# Designing a minibinder for a bacterial plasmid stabilization protein

The target is a bacterial plasmid stabilization protein: MHQVIYTEKANEDLRNIDYSVAKRILKKILFFANQKDPLAFAKRLTNTDLGAYRFRIGDYRAIFDTDRQGNIYLLKILRIKHRKDIYNL

The starting minibinder is: MTPEEIIQMIRNYVARIKSEGADEALEIAREALEAVGRVPSIADRPKEDFKNAVARFAEKIRQEASPATLEKYKDQAIDALVGTLLEFILSQ

A model of the two together, with the target as the first chain:
Amino acid sequence: MHQVIYTEKANEDLRNIDYSVAKRILKKILFFANQKDPLAFAKRLTNTDLGAYRFRIGDYRAIFDTDRQGNIYLLKILRIKHRKDIYNL
Amino acid sequence: MTPEEIIQMIRNYVARIKSEGADEALEIAREALEAVGRVPSIADRPKEDFKNAVARFAEKIRQEASPATLEKYKDQAIDALVGTLLEFILSQ
């Protein structure tokens, strides 16, 4: 099973999101992380230093880095931002 | 347990409950309720909410509710467990 961790900044981002929306975001991240290849649902980010990948969850983006140990990814969630906030960079 | 281990434990239960039919999902949900109950760093209110959601799911199973109703109540139990996870993440 792939692992998921949340950074302090990702936790702060979640606190500023409506509670019901934050639960929906978490449910979707868990769905992606339970897939055989979670990166099949991600887009590589090339023009930002926010992180290496992102998941799209409605109007939100979960920005993450990965580490791989054998066939298991560790998905480190760095930020959870509204798409408008990413667009500004 | 480390915060990372707690997150993975809850995530595993969510996936296991979601993947099963009603009877097996209830058994796993009760196991999850006991497991989160043993973790003092998880807040009491989301534990109680999850307990109540599991109880409602169990009642619908006992009533032999339709498959659509059972799926709805299973999803409500899953949602309460995800709420427990969210509250834990926010407390870090």
């Amino acid at each position: 099973m792939h692992q998921v961790i949340y950074t302090e900044k990702a936790n702060e981002d979640l606190r500023n999101i409506d509670y019901s929306v934050a639960k929906r975001i978490l449910k979707k991240i868990l769905f992606f992380a339970n897939q055989k290849d979670p990166l099949a649902f991600a887009k590589r980010l090339t023009n930002t230093d926010l992180g290496a990948y992102r998941f799209r969850i409605g109007d939100y983006r979960a920005i993450f880095d990965t580490d791989r140990q054998g066939n298991i990814y560790l998905l480190k969630i760095l930020r959870i931002k509204h798409r408008k906030d990413i667009y500004n960079l | 347990m480390t915060p990372e281990e707690i997150i993975q434990m809850i995530r595993n239960y969510v996936a296991r409950i979601k993947s099963e039919g009603a009877d097996e999902a209830l058994e796993i949900a009760r196991e999850a309720l006991e497991a989160v109950g043993r973790v003092p760093s998880i807040a009491d209110r989301p534990k109680e909410d999850f307990k109540n959601a599991v109880a409602r799911f169990a009642e619908k199973i006992r009533q032999e509710a339709s498959p659509a109703t059972l799926e709805k109540y299973k999803d409500q139990a899953i949602d309460a467990l995800v709420g427990t996870l969210l509250e834990f993440i926010l407390s870090q």

Every structure and outcome here is a computational prediction, with no binding measured.

## Packing along helices 4 and 1

What does L90F do on the binder's helix 4, where Leu90 rests against target Leu14 and Arg15? Predicted affinity holds steady, and the start remains the working design. Phe90 also reaches target Tyr19 and Ala22, but the binder shifts and loses hydrogen bonds, perhaps cancelling any gain.

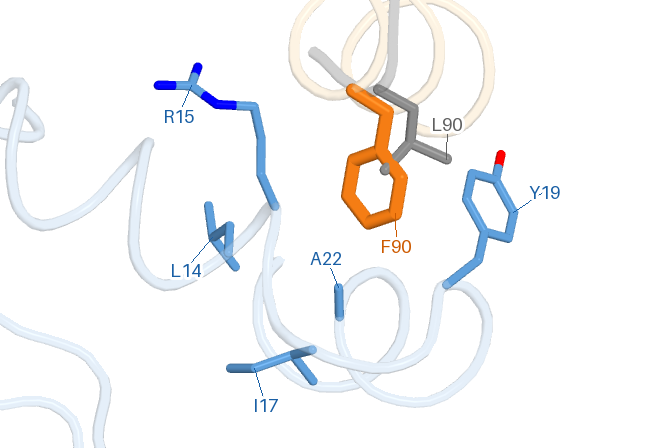
L90F, with the old binder laid onto the new pose, shows the old side chain in gray, the new in orange, and target Leu14, Arg15, Tyr19 and Ala22 in blue. The close-ups each come from a single predicted structure, whose polar contacts are dashed; some don't hold up in repeat predictions, and the text doesn't count them.

How does V82E fare, given that binder Val82 lies against target Leu26 and Lys27? It ranks far lower, and no reliable binding arrangement emerges. Burying a carboxylate beside leucine probably costs more than the nearby lysine can repay.

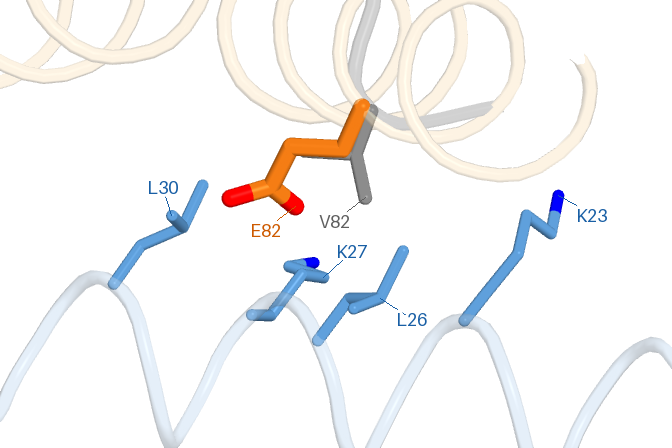
V82E is laid onto the earlier pose beside target Lys23, Leu26, Lys27 and Leu30.

On helix 1, binder Gln8 touches target Gln3 and hydrogen-bonds to the backbone of target Val4. What comes of Q8L? The ranking is about the same, so glutamine stays. Leu8 meets target Met1 instead, suggesting that the hydrogen bond is dispensable.

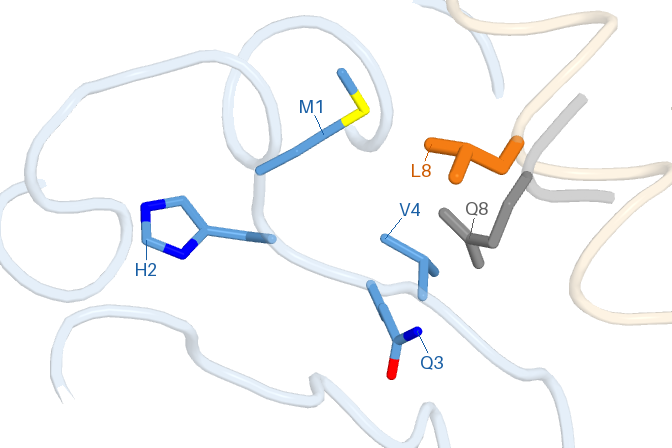
Q8L appears beside target Met1, His2, Gln3 and Val4.

What about I89M, where binder Ile89 contacts target Tyr6, Asn11 and Leu26? Predicted affinity increases, and the replacement enters the working design. Met89 keeps only the tyrosine and leucine, so the contacts alone do not explain the gain. Its flexible, unbranched chain may fit them more comfortably.

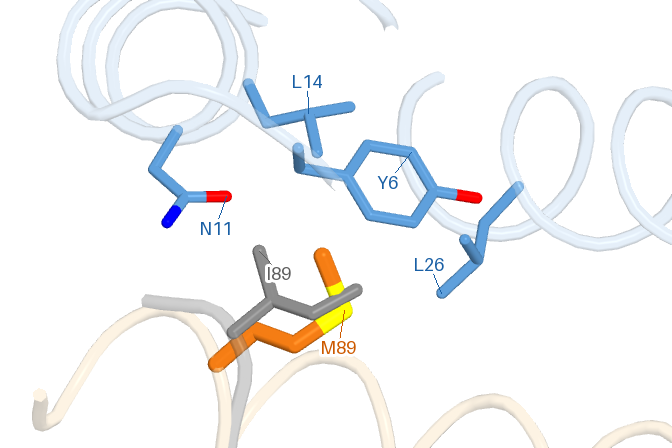
I89M is shown with target Tyr6, Asn11, Leu14 and Leu26.

Binder Leu90 also hydrogen-bonds through its backbone to target Arg15. What follows from L90P? Predicted affinity decreases sharply, and the binder's placement becomes uncertain. Proline lacks an amide hydrogen and likely distorts the end of the helix, while giving up packing that leucine and phenylalanine both supply.

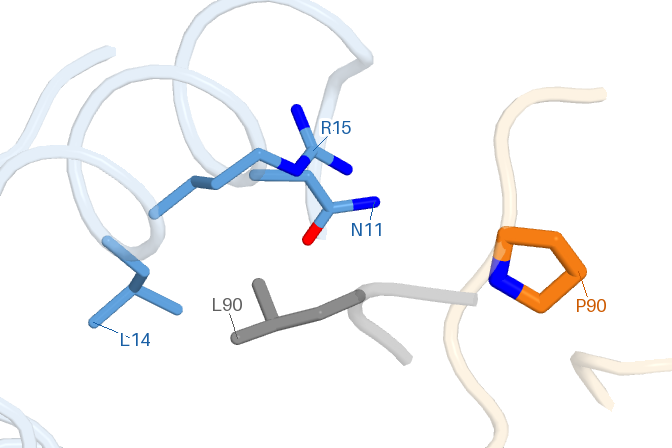
L90P is overlaid on the earlier pose near target Asn11, Leu14 and Arg15.

Does Q8A matter, now that binder Gln8 only grazes target Met1? The variant ranks about level and is not carried forward. Ala8 has no consistent partner, which fits the leucine trial in suggesting that this position contributes little.

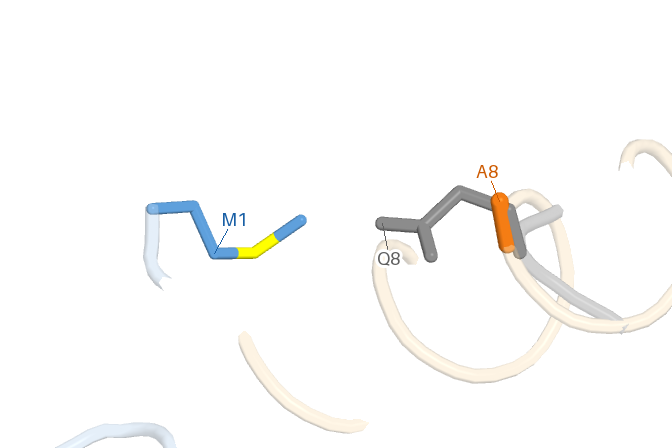
Q8A is drawn next to target Met1.

## Helix 4 opposite target Tyr19 and Lys27

What happens with D79V, when binder Asp79 forms a salt bridge with target Lys27? The design ranks far lower, with no dependable placement on the target. Valine cannot pair with the lysine's positive charge, a likely reason for the drop.

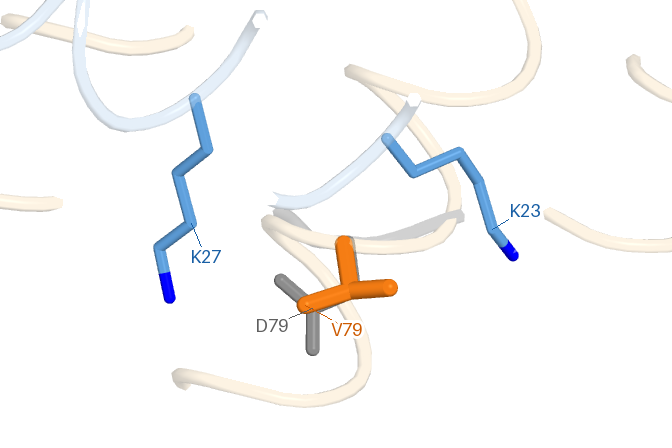
D79V appears with target Lys23 and Lys27.

Binder Leu86 nestles among target Tyr19, Ala22, Lys23 and Leu26. How does this pocket respond to L86Y? There is a large decrease in predicted affinity, and the complex is no longer well defined. Tyrosine is probably too bulky, or its hydroxyl too polar, for the space leucine fills.

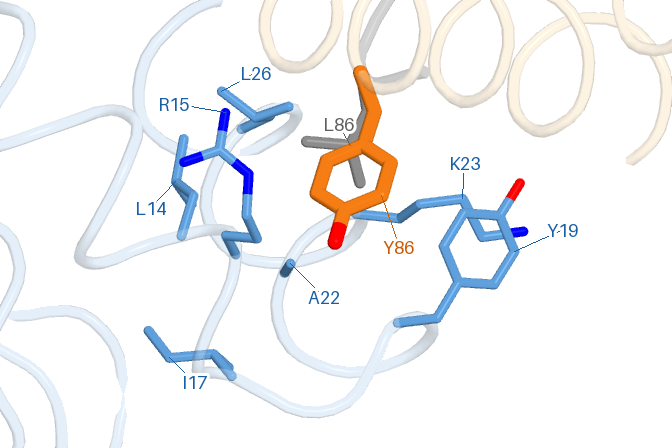
L86Y is shown among target Tyr19, Ala22, Lys23 and Leu26.

And E87T, where binder Glu87 both leans on and hydrogen-bonds to target Tyr19? This trial ranks higher, so Thr87 joins Met89 in the working design. Threonine only brushes the tyrosine, leaving the gain unexplained by contacts. Removing a charge beside the ring may make it cheaper to shed water on binding.

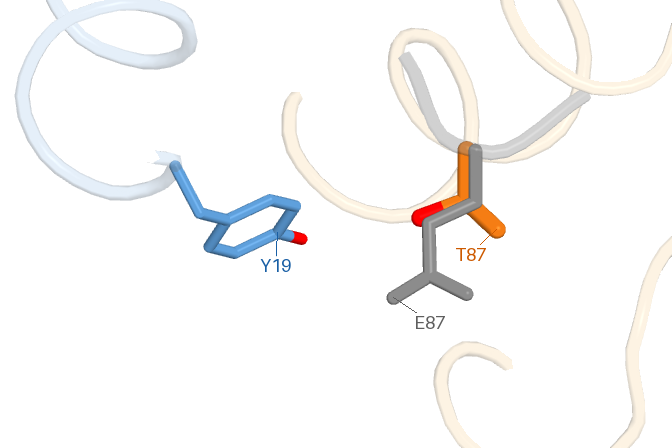
E87T sits alongside target Tyr19.

Binder Gly83 makes a backbone hydrogen bond to that same tyrosine. What does adding a side chain with G83M do? Predicted affinity decreases steeply, and no trustworthy complex results. Glycine probably allows a close approach that methionine obstructs.

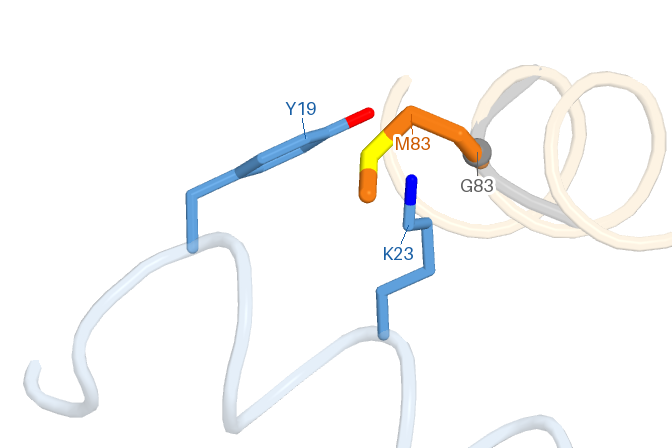
G83M is laid onto the earlier pose with target Tyr19 and Lys23.

What is the effect of D75W, given binder Asp75's own salt bridge to target Lys27? It ranks far lower than the working design. Trp75 finds no lasting contact, and binder Gly83 loses its hydrogen bond to target Tyr19. The charge pair may help seat the whole helix.

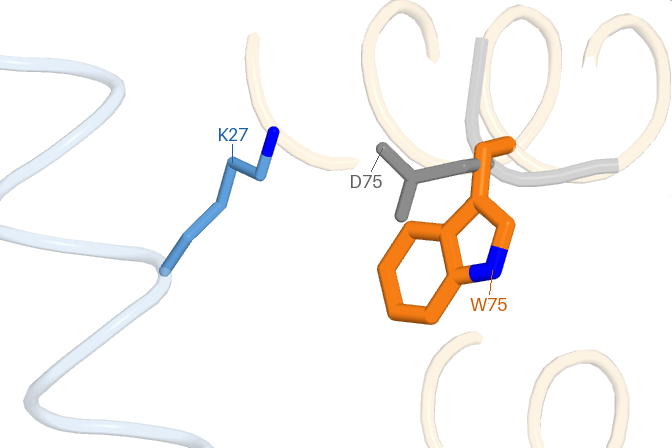
D75W is drawn near target Lys27.

## Helix 1 and the surface around target Leu30

Binder Arg11 touches target Met1, Val4 and Leu30, and hydrogen-bonds to the target's His2 backbone and Asn34. Where does R11Q land? It ranks higher and becomes the working design. Gln11 keeps the Leu30 contact and bonds to the target's Val4 backbone, as binder Gln8 now does again. Binder Val14 also meets target Leu30, and binder Ala15 meets target Met1. The shorter, neutral side chain may let helix 1 settle closer.

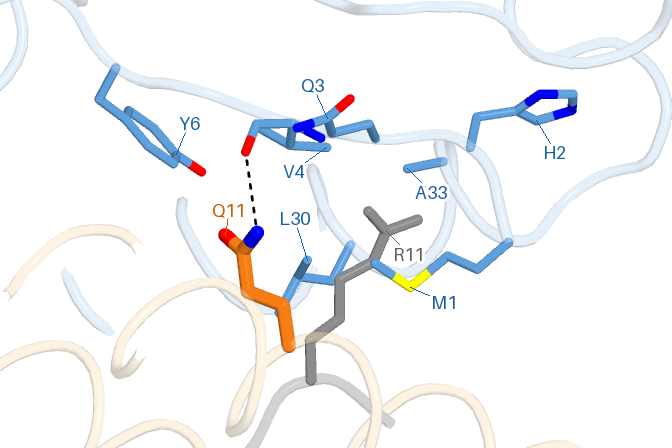
R11Q is shown with target Met1, His2, Val4, Tyr6 and Leu30.

What does K18M change, with binder Lys18 scarcely reaching target Asn34? Predicted affinity increases, and the replacement is kept. Met18 lies against target Leu30 and Phe31, and the backbone of binder Ala15 bonds to target Asn34. Binder Asp79 gains packing against target Lys27 while losing a salt bridge to target Lys23. The benefit could come from new hydrophobic contact or from removing a positive charge near a lysine-rich target helix.

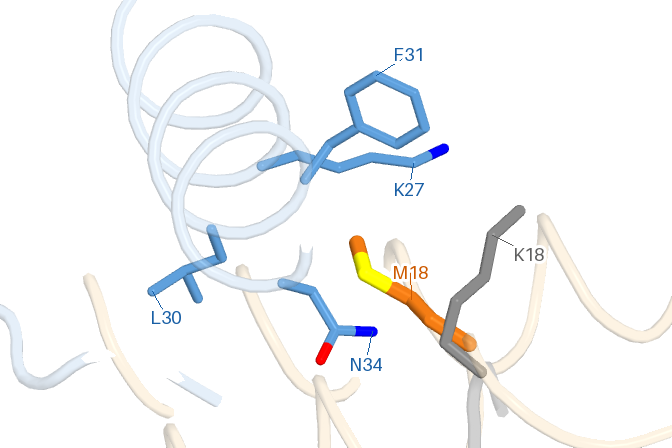
K18M appears beside target Lys27, Leu30, Phe31 and Asn34.

What if M18D puts an acid where binder Met18 covers target Leu30 and Phe31? Predicted affinity is essentially unchanged, and methionine stays. Asp18 merely skims target Phe31 and Asn34, while binder Asp79 regains its bridge to target Lys23. Since methionine and aspartate perform alike, losing the lysine probably matters more than adding hydrophobic contact.

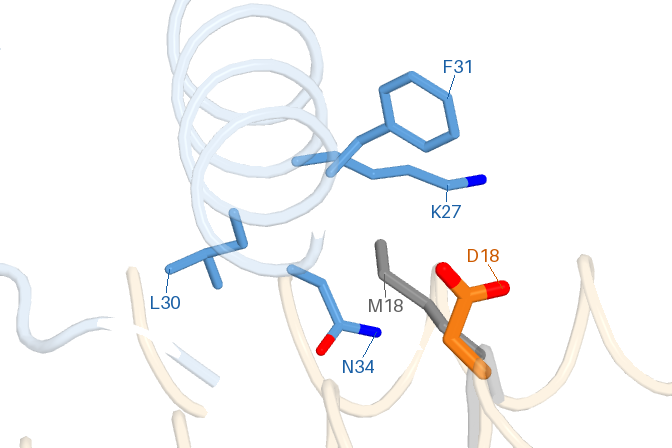
M18D is drawn with target Lys27, Leu30, Phe31 and Asn34.

## The N-terminal loop and helix 4's acidic patch

Does T2N register, in a loop where binder Thr2 has no regular target contact? The ranking hardly moves, and threonine is retained. Asn2 likewise finds no partner, which probably accounts for the result, although binder Asp79 loses its packing against target Lys27.

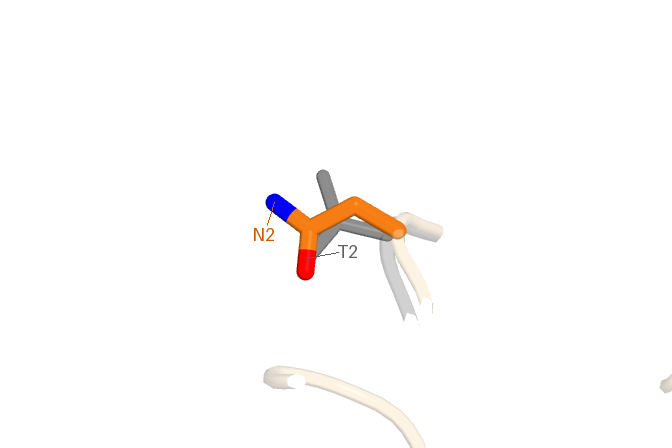
T2N is shown with no target residue close enough to draw.

In the working design, binder Asp79 both presses against target Lys27 and pairs with its charge. How does D79Y compare? It ranks far lower, and the binder cannot be placed with confidence. With valine and tyrosine both faring poorly despite their different sizes, the lost negative charge is the likeliest cause.

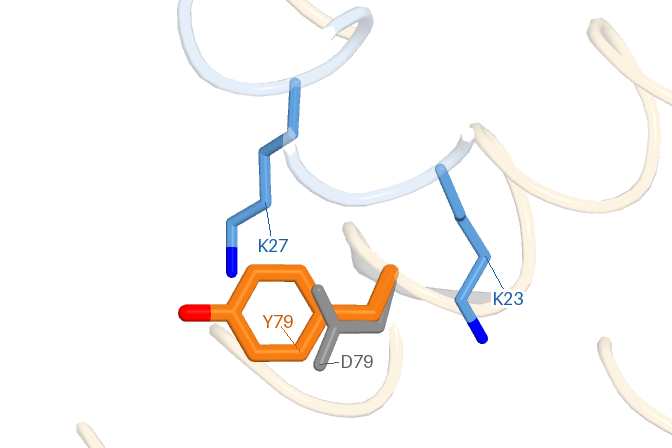
D79Y is overlaid on the earlier pose near target Lys23 and Lys27.

## The whole interface

The best design carries I89M, E87T, R11Q and K18M, and ranks far higher than the start. Its sequence is: MTPEEIIQMIQNYVARIMSEGADEALEIAREALEAVGRVPSIADRPKEDFKNAVARFAEKIRQEASPATLEKYKDQAIDALVGTLLTFMLSQ

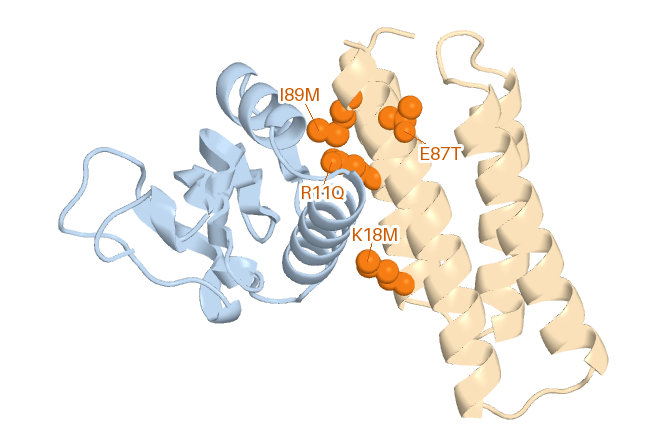
The final complex shows the target in pale blue and the binder in pale orange, with side chains that differ from the start as orange spheres.

In this confidently modelled interface, helix 4 carries much of the contact. The predictions favor nonpolar side chains at binder Val82, Leu85, Leu86 and Met89 around target Leu26, with leucine or phenylalanine at position 90. They also favor binder Asp75 and Asp79 opposite target Lys27, and tiny Gly83 and neutral Thr87 beside target Tyr19.

On helix 1, they prefer glutamine to arginine at position 11, and methionine or aspartate to lysine at 18, while position 8 appears tolerant. The changes they disfavor in the binder are a charge at 82, added bulk at 83 or 86, proline at 90, and trading either aspartate at 75 or 79 for a hydrophobic side chain.